# Side-chain replacements in a minibinder for a Polyangium DUF6968 protein

A tyrosine on one of the target's strands is the landmark of this site, which also takes in a helix and flexible-looking loops. The target is a DUF6968 domain-containing protein from Polyangium, and the binder is a 68-residue minibinder.

Target sequence: MTATPPIGLDPIAERELEYRDTPDAPVRKAVIRIGRPRHVPPPPGEEDLTADYWVCPYEITIEEGNVRSSHAYGADSIQALQLAISKIGVELRHLFPGHFTMDGNSEIGFPVIDNGVT

Starting binder: MTAKEVIEEIEKEGYVVYIEEITKYGDNIILELLVRPKKDRSKLMEVMLIVDEDDNVVGMFIFPILKQ

Modelled complex:
């Protein structure tokens, strides 16, 4: 047996958005996918985490070849999902400010989280 | 403030910080941290730092885990 394979996404939800590199650029399709929350062992170096923690994987794909994969931890499957949705919101707004629309609108339906930097 | 300075401030306030992942995404670097009080190992939170091209933290987002 080789090392444990990475956790697959196992998608349960998705949302299509419009992405533009600049305001005048052609629209490119972006897809947000959220995977099934799963019970996981603690990550290496986090021996203080319990085996009861959950992880919710997610992917942000902007047309061919641009994939961001990450995850959120939670105390249960609902919280992991909620925090994944919140982390997606942060990434879309703060790594790509002004780049995403949904059906032509700047409202994209992900939560707004306050930036802790003053 | 640099990411190192931000992490040092968090540690000064009585937290343990583990850097789970460092990724480059666009013009920024994302540091994904797991942070918990030294005195209460059950109160974990995720902290996302967004660092710009000049090594300044321009984003800090806290995702508390409600396990208590």
């Amino acid at each position: 047996m080789t090392a444990t394979p990475p956790i697959g996404l196992d998608p349960i939800a998705e949302r299509e958005l419009e992405y533009r590199d600049t305001p005048d650029a052609p629209v490119r399709k972006a897809v947000i996918r959220i995977g099934r929350p799963r019970h996981v062992p603690p990550p290496p170096g986090e021996e203080d985490l319990t085996a009861d923690y959950w992880v919710c994987p997610y992917e942000i794909t902007i047309e061919e070849g641009n994939v961001r994969s990450s995850h959120a931890y939670g105390a249960d499957s609902i919280q992991a999902l909620q925090l994944a949705i919140s982390k997606i919101g942060v990434e879309l707004r703060h790594l790509f400010p002004g780049h995403f629309t949904m059906d032509g609108n700047s409202e994209i339906g992900f939560p707004v989280i306050d930036n802790g930097v003053t | 403030m640099t990411a190192k300075e931000v992490i040092e401030e968090i540690e000064k306030e009585g937290y343990v910080v583990y850097i789970e992942e460092i990724t480059k995404y666009g013009d920024n670097i994302i540091l994904e941290l797991l942070v918990r009080p030294k005195k209460d190992r059950s109160k974990l939170m995720e902290v996302m730092l967004i660092v710009d091209e000049d090594d300044n933290v321009v984003g800090m987002f806290i995702f508390p885990i409600l396990k208590q």

All structures were predicted, and every binding outcome was computed from them, with nothing measured. Each variant was built on the best design so far and compared with it. Replacements always refer to the binder.

## R41K

R41, in a binder loop, formed a salt bridge with target D48. With R41K, the binder was predicted to grip the target about the same. Lysine kept the bridge, so either positive side chain seemed to serve. The replacement was not kept.

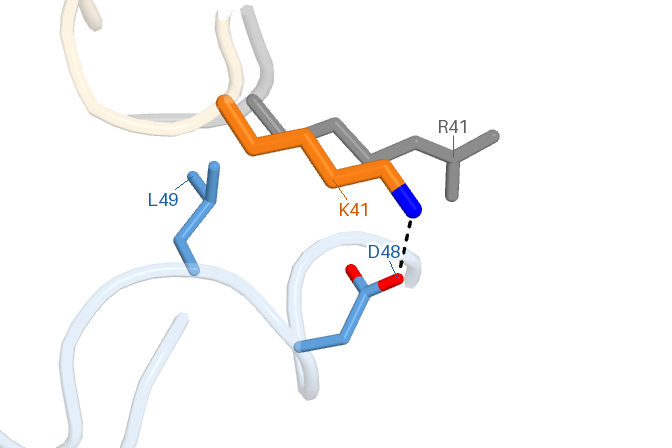
R41K near target D48 and L49, with the old side chain in gray, the new one in orange and target residues in blue. These views use one predicted model apiece and draw its polar contacts as dashes; some don't hold up in repeat predictions, and the text doesn't count them.

## E21S + I30V

Binder E21 only grazed target S70, while I30 rested on target L95. The computed verdict was stabilizing, and this became the best design so far. S21 brushed target T2, V30 still met L95, and binder K67 gained contacts with target A51 and D52. Binder E32 also no longer sat close to the like-charged target E91. That relief may have helped, but neither replacement was tested alone.

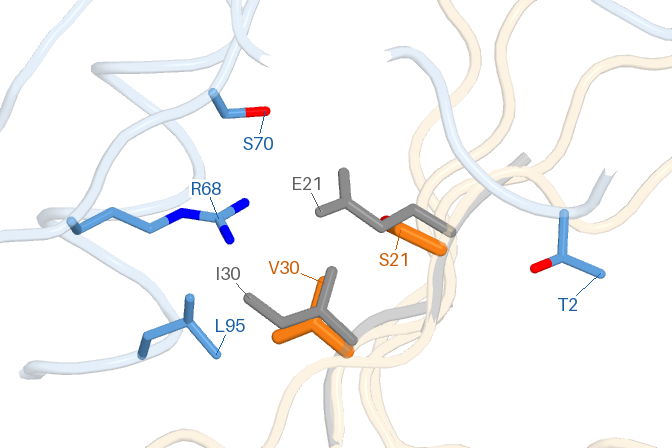
E21S + I30V beside target T2, R68, S70 and L95.

## I19A + T23W

Binder I19 and T23 had only glancing contact with target T2 and R68, respectively. Swapping in I19A + T23W gave a weaker predicted binder. W23 lay against R68, but A19 had no steady partner, and binder E46 lost its hydrogen bond to the backbone of target Y73. The added bulk apparently did not offset the losses, and the pair was dropped.

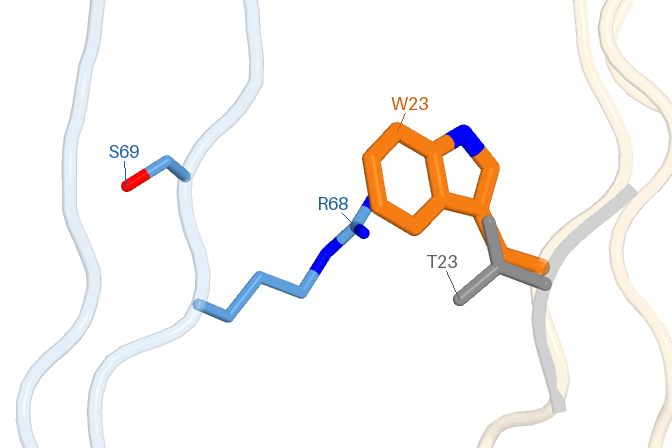
T23W beside target R68 and S69.

## F61V

F61, on the binder's fourth strand, nestled among target V90, H94, I113, D114 and N115. With valine there, the modelled association was strongly disfavored. V61 reached only target V90 and V117, and the backbone hydrogen bonds from binder V58 and M60 to target N115 disappeared. The ring probably bridged the target's helix and C-terminal loop, a gap too wide for valine. F61 stayed.

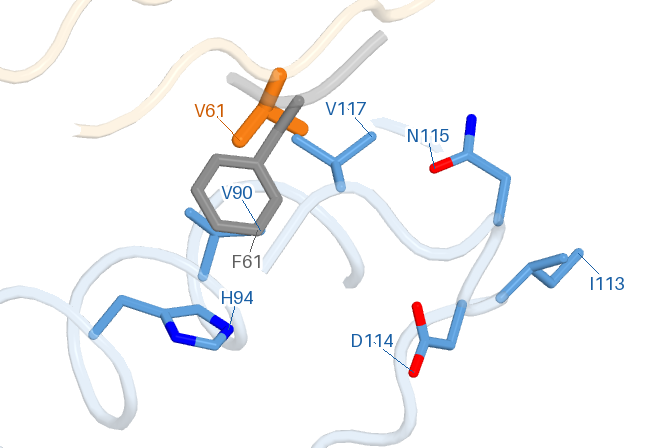
F61V among target V90, H94, I113, D114, N115 and V117.

## Y25H + G59T

Binder Y25 lay against target R68, L95 and F96, and G59 skimmed target N115 and V117. With Y25H + G59T, the predicted grip was worse, so both were discarded. H25 hydrogen-bonded to R68 and the target V67 backbone but left F96. T59 grazed target H94, and some backbone bonds to the target's C-terminal loop were lost. Either a polar ring on a greasy patch or crowding at position 59 could have been responsible.

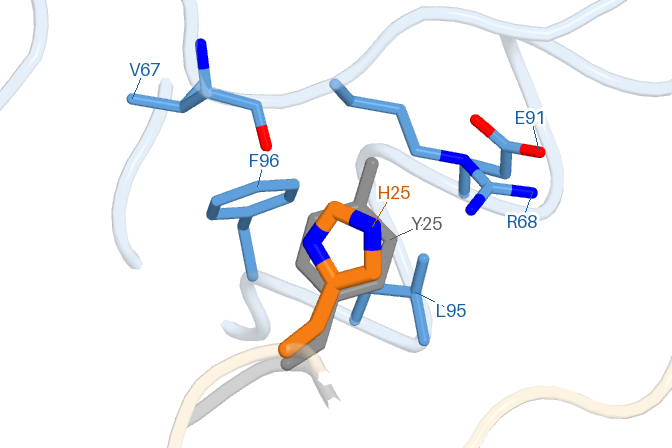
Y25H beside target V67, R68, L95 and F96.

## E46Q + M60I

Binder E46 bonded to the target Y73 backbone and formed a salt bridge with target K87. Binder M60 made backbone hydrogen bonds to target N115 and G116. The pair was computed to stabilize binding and was carried forward.

Q46 gave up the salt bridge but bonded to the backbones of both target H71 and Y73, while packing against A72 and Y73. An amide can donate as well as accept hydrogen bonds, which may suit an exposed strand edge. I60 kept the backbone bonds and added contact with target V117. Either replacement could have supplied the gain.

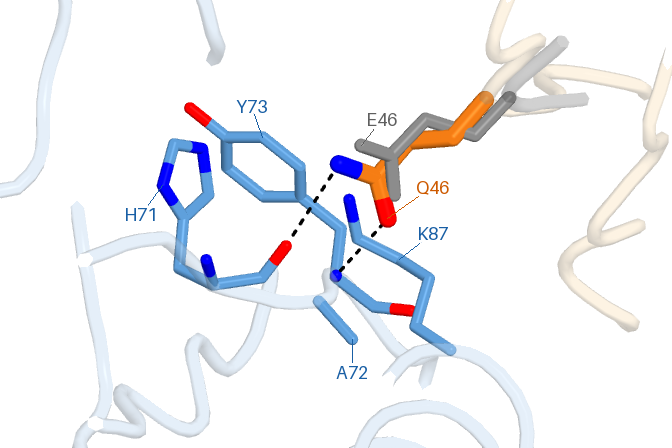
E46Q beside target H71, A72, Y73 and K87.

## E20L

Binder E20 hydrogen-bonded to target H71 and Y73. Putting leucine there left a weaker binder in the prediction. L20 hardly reached Y73, and binder Q46 lost its packing against target A72 and Y73. Leucine cannot form side-chain hydrogen bonds, which likely explained the loss, and E20 was retained.

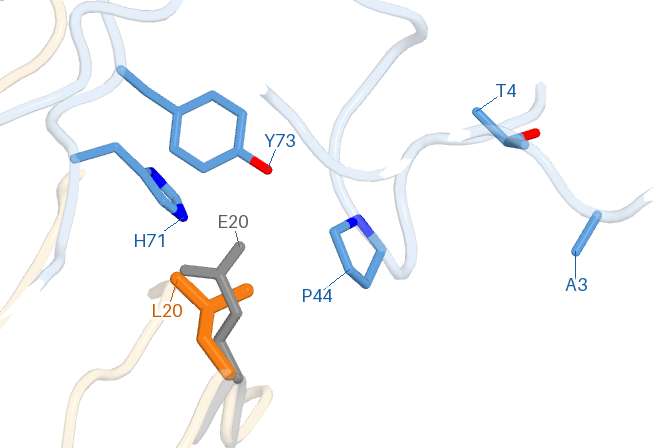
E20L near target T4, P44, H71 and Y73.

## Y18W + F63A

Binder Y18 touched target P44, and F63 covered S86, K87 and V90 on the target helix. The predicted association of this variant was on par with the best design so far, which stayed in place. W18 made no steady contact, and A63 touched only target L83. Neither original ring seemed essential, although new contacts from binder Y25 and V30 may have compensated.

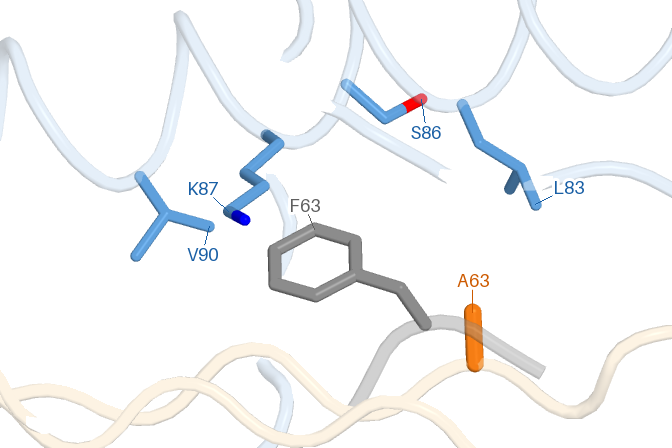
F63A against target L83, S86, K87 and V90.

## F61Q

Binder F61 still spanned the pocket between target V90, H94 and residues 113 to 115. With F61Q, the binder was predicted to grip far worse. Glutamine held only V90, and the neighboring backbone bonds to target N115 were lost again. A flexible polar chain seemed a poor substitute for a flat hydrophobic ring, and it was rejected.

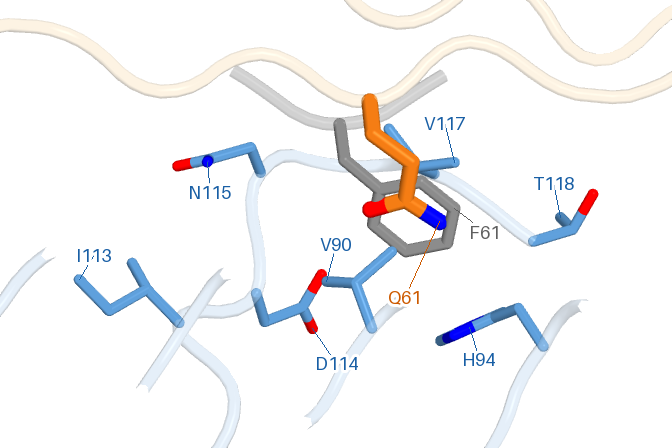
F61Q among target V90, H94, I113, D114 and N115.

## Y25V

Binder Y25 sat on target R68, L95 and F96. The computed verdict on Y25V was stabilizing, making it the best design so far. Valine touched the same residues, so the contacts did not explain the gain. Its preference for strands may have helped, along with a compact, nonpolar shape that histidine lacked.

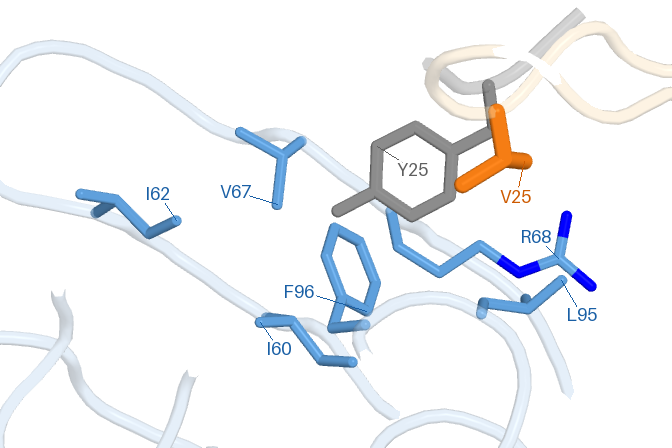
Y25V beside target V67, R68, L95 and F96.

## E20Q + F61L

Binder E20 bonded to target H71 and Y73, while F61 filled its pocket beside the target helix. Swapping in both replacements produced a much weaker predicted binder, which was set aside. Q20 kept those hydrogen bonds and added one to target E46. L61 held target V90 and H94 but lost I113, D114 and N115. The earlier single replacements made position 61 the likelier cause.

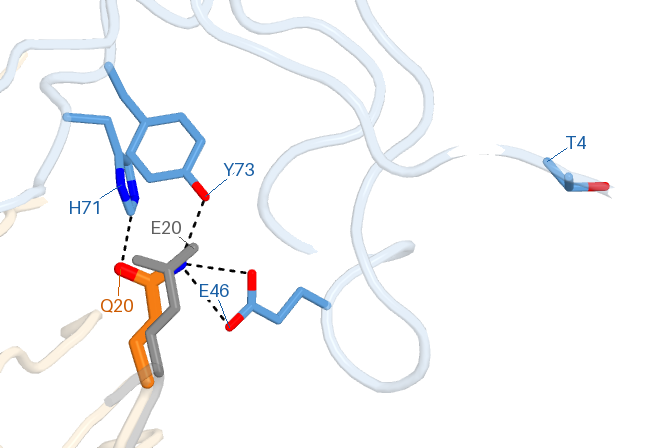
E20Q beside target T4, E46, H71 and Y73.

## F61K + F63L

Both binder phenylalanines touched target V90, with F61 extending to the C-terminal loop and F63 to S86 and K87. For this variant, the modelled association was strongly disfavored. K61 retained only target V90 and H94, and L63 only K87. Since alanine had been tolerated at 63 in another pairing, losing F61 probably mattered more. Neither replacement was kept.

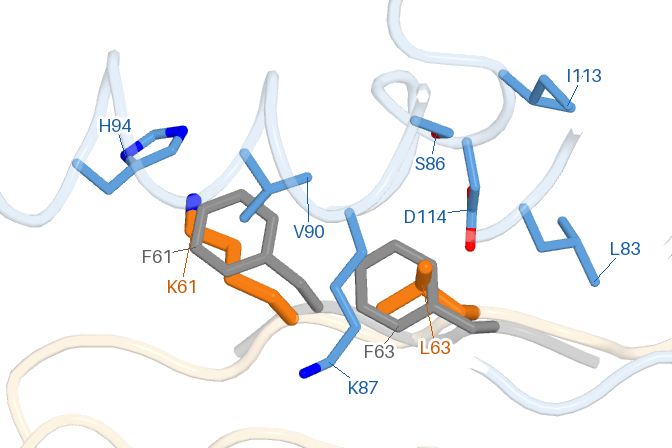
F61K + F63L near target S86, K87, V90, H94 and I113.

## E32M + K67E

Binder E32 formed salt bridges with target R68 and K87 and a hydrogen bond with S70. Binder K67 bonded to the target D52 backbone and leaned on Y53 and A75. With E32M + K67E, the predicted grip was far worse. M32 merely rested on K87, and E67 had no steady contact. Removing an acid from between positive residues and adding one near target D52 could each have hurt, and both were dropped.

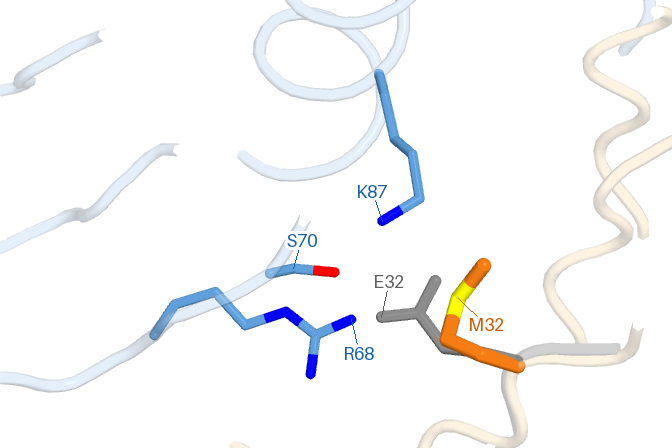
E32M beside target R68, S70 and K87.

## Y18K + V57L

Binder Y18 bonded to the target P44 backbone and lay against target E46, while V57 brushed target V117. The pair was computed to be destabilizing and was not adopted. K18 only skimmed that loop, L57 found no partner, and binder I60 lost target V117. Tryptophan had lost contact at 18 without an overall penalty, so the lysine's charge or the change at 57 may have been at fault.

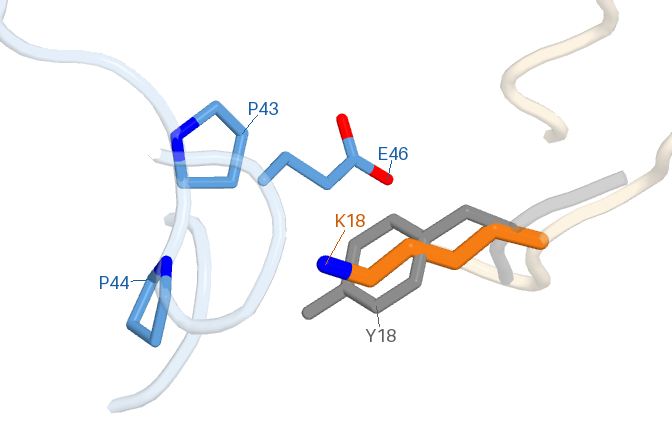
Y18K near target P43, P44 and E46.

## N28F + I60G

Binder N28 grazed target H94 and L95. Binder I60 packed against target G116 and V117 and made backbone bonds to N115 and G116. After this swap, predicted binding matched the best design so far, which was retained. F28 settled on L95, and G60 kept the backbone bonds without the packing. Position 60 seemed to act mainly through its backbone, though F28 may have masked a loss.

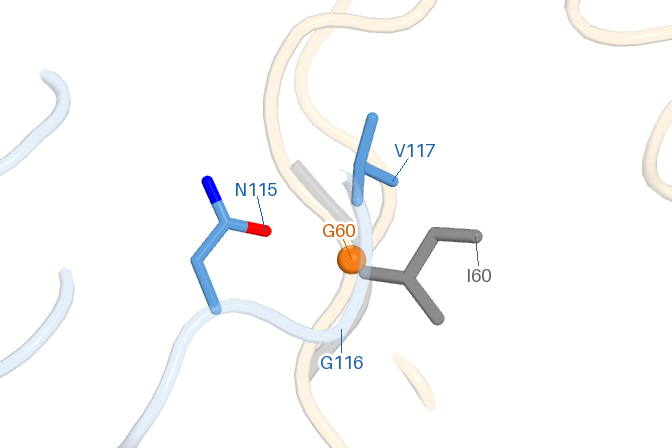
I60G beside target N115, G116 and V117.

## E20D + R41I

Binder E20 touched target T4 and bonded to H71 and Y73, and R41 rested on target D48. The modelled association was on par with the best design so far, so nothing changed. The shorter D20 still bonded to H71, while I41 had only fleeting contacts. Unlike leucine, aspartate preserved a polar link, which may have been enough, and the charge at 41 appeared dispensable.

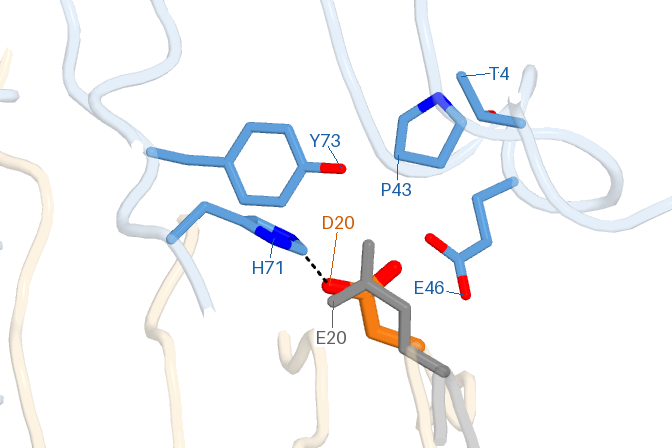
E20D near target T4, H71 and Y73.

## M48Y

Binder M48 lay against target K87 and E91. With M48Y, the binder was predicted to grip worse, and methionine stayed. Y48 added contact with target V90 and a hydrogen bond to E91, but binder Q46 lost its bond to the target H71 backbone, and binder E20 came close to the like-charged target E46. The rigid ring may have shifted the binder enough to outweigh its new contacts.

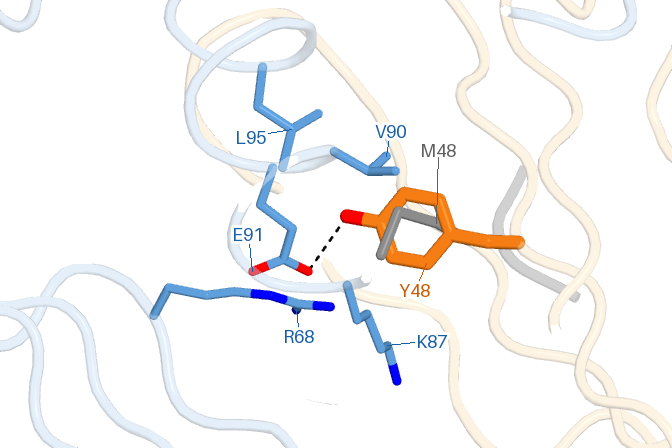
M48Y beside target K87, V90 and E91.

## What this target wants from a binder

The best design overall carried E21S + Y25V + I30V + E46Q + M60I. It was predicted to bind far better than the start, with a confidently modelled interface.

Final binder: MTAKEVIEEIEKEGYVVYIESITKVGDNIVLELLVRPKKDRSKLMQVMLIVDEDDNVVGIFIFPILKQ

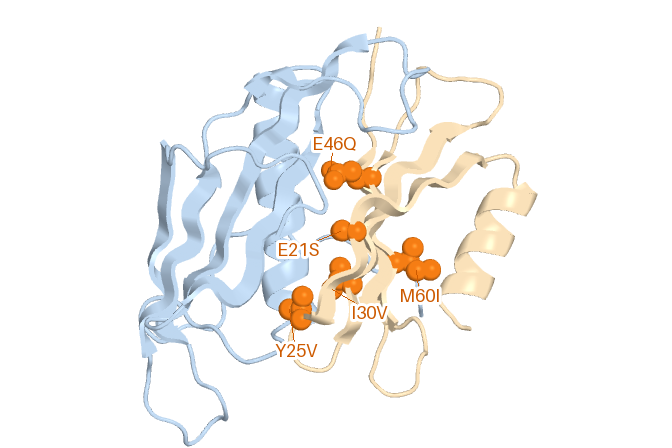
The final complex, with the target in pale blue, the binder in pale orange and side chains that differ from the start as orange spheres.

Above all, the predictions favored phenylalanine at binder position 61, joining target V90 and H94 to the loop at I113 to N115. Beside it, binder positions 58 and 60 held that loop through backbone hydrogen bonds.

Along target H71 and Y73, they favored hydrogen-bonding side chains: an acid at binder 20 and, on the evidence of a paired change, glutamine at 46. Near target L95, compact hydrophobic residues did well, with valine at binder 25 the clearest case. Binder E32, between target R68 and K87, and binder K67, near target D52, looked worth keeping, though they were only tested together. Binder positions 41 and 63 appeared more forgiving.

The predictions argued against smaller or non-aromatic residues at binder 61, leucine at 20 and tyrosine at 48, where extra local contacts came with losses elsewhere in the interface.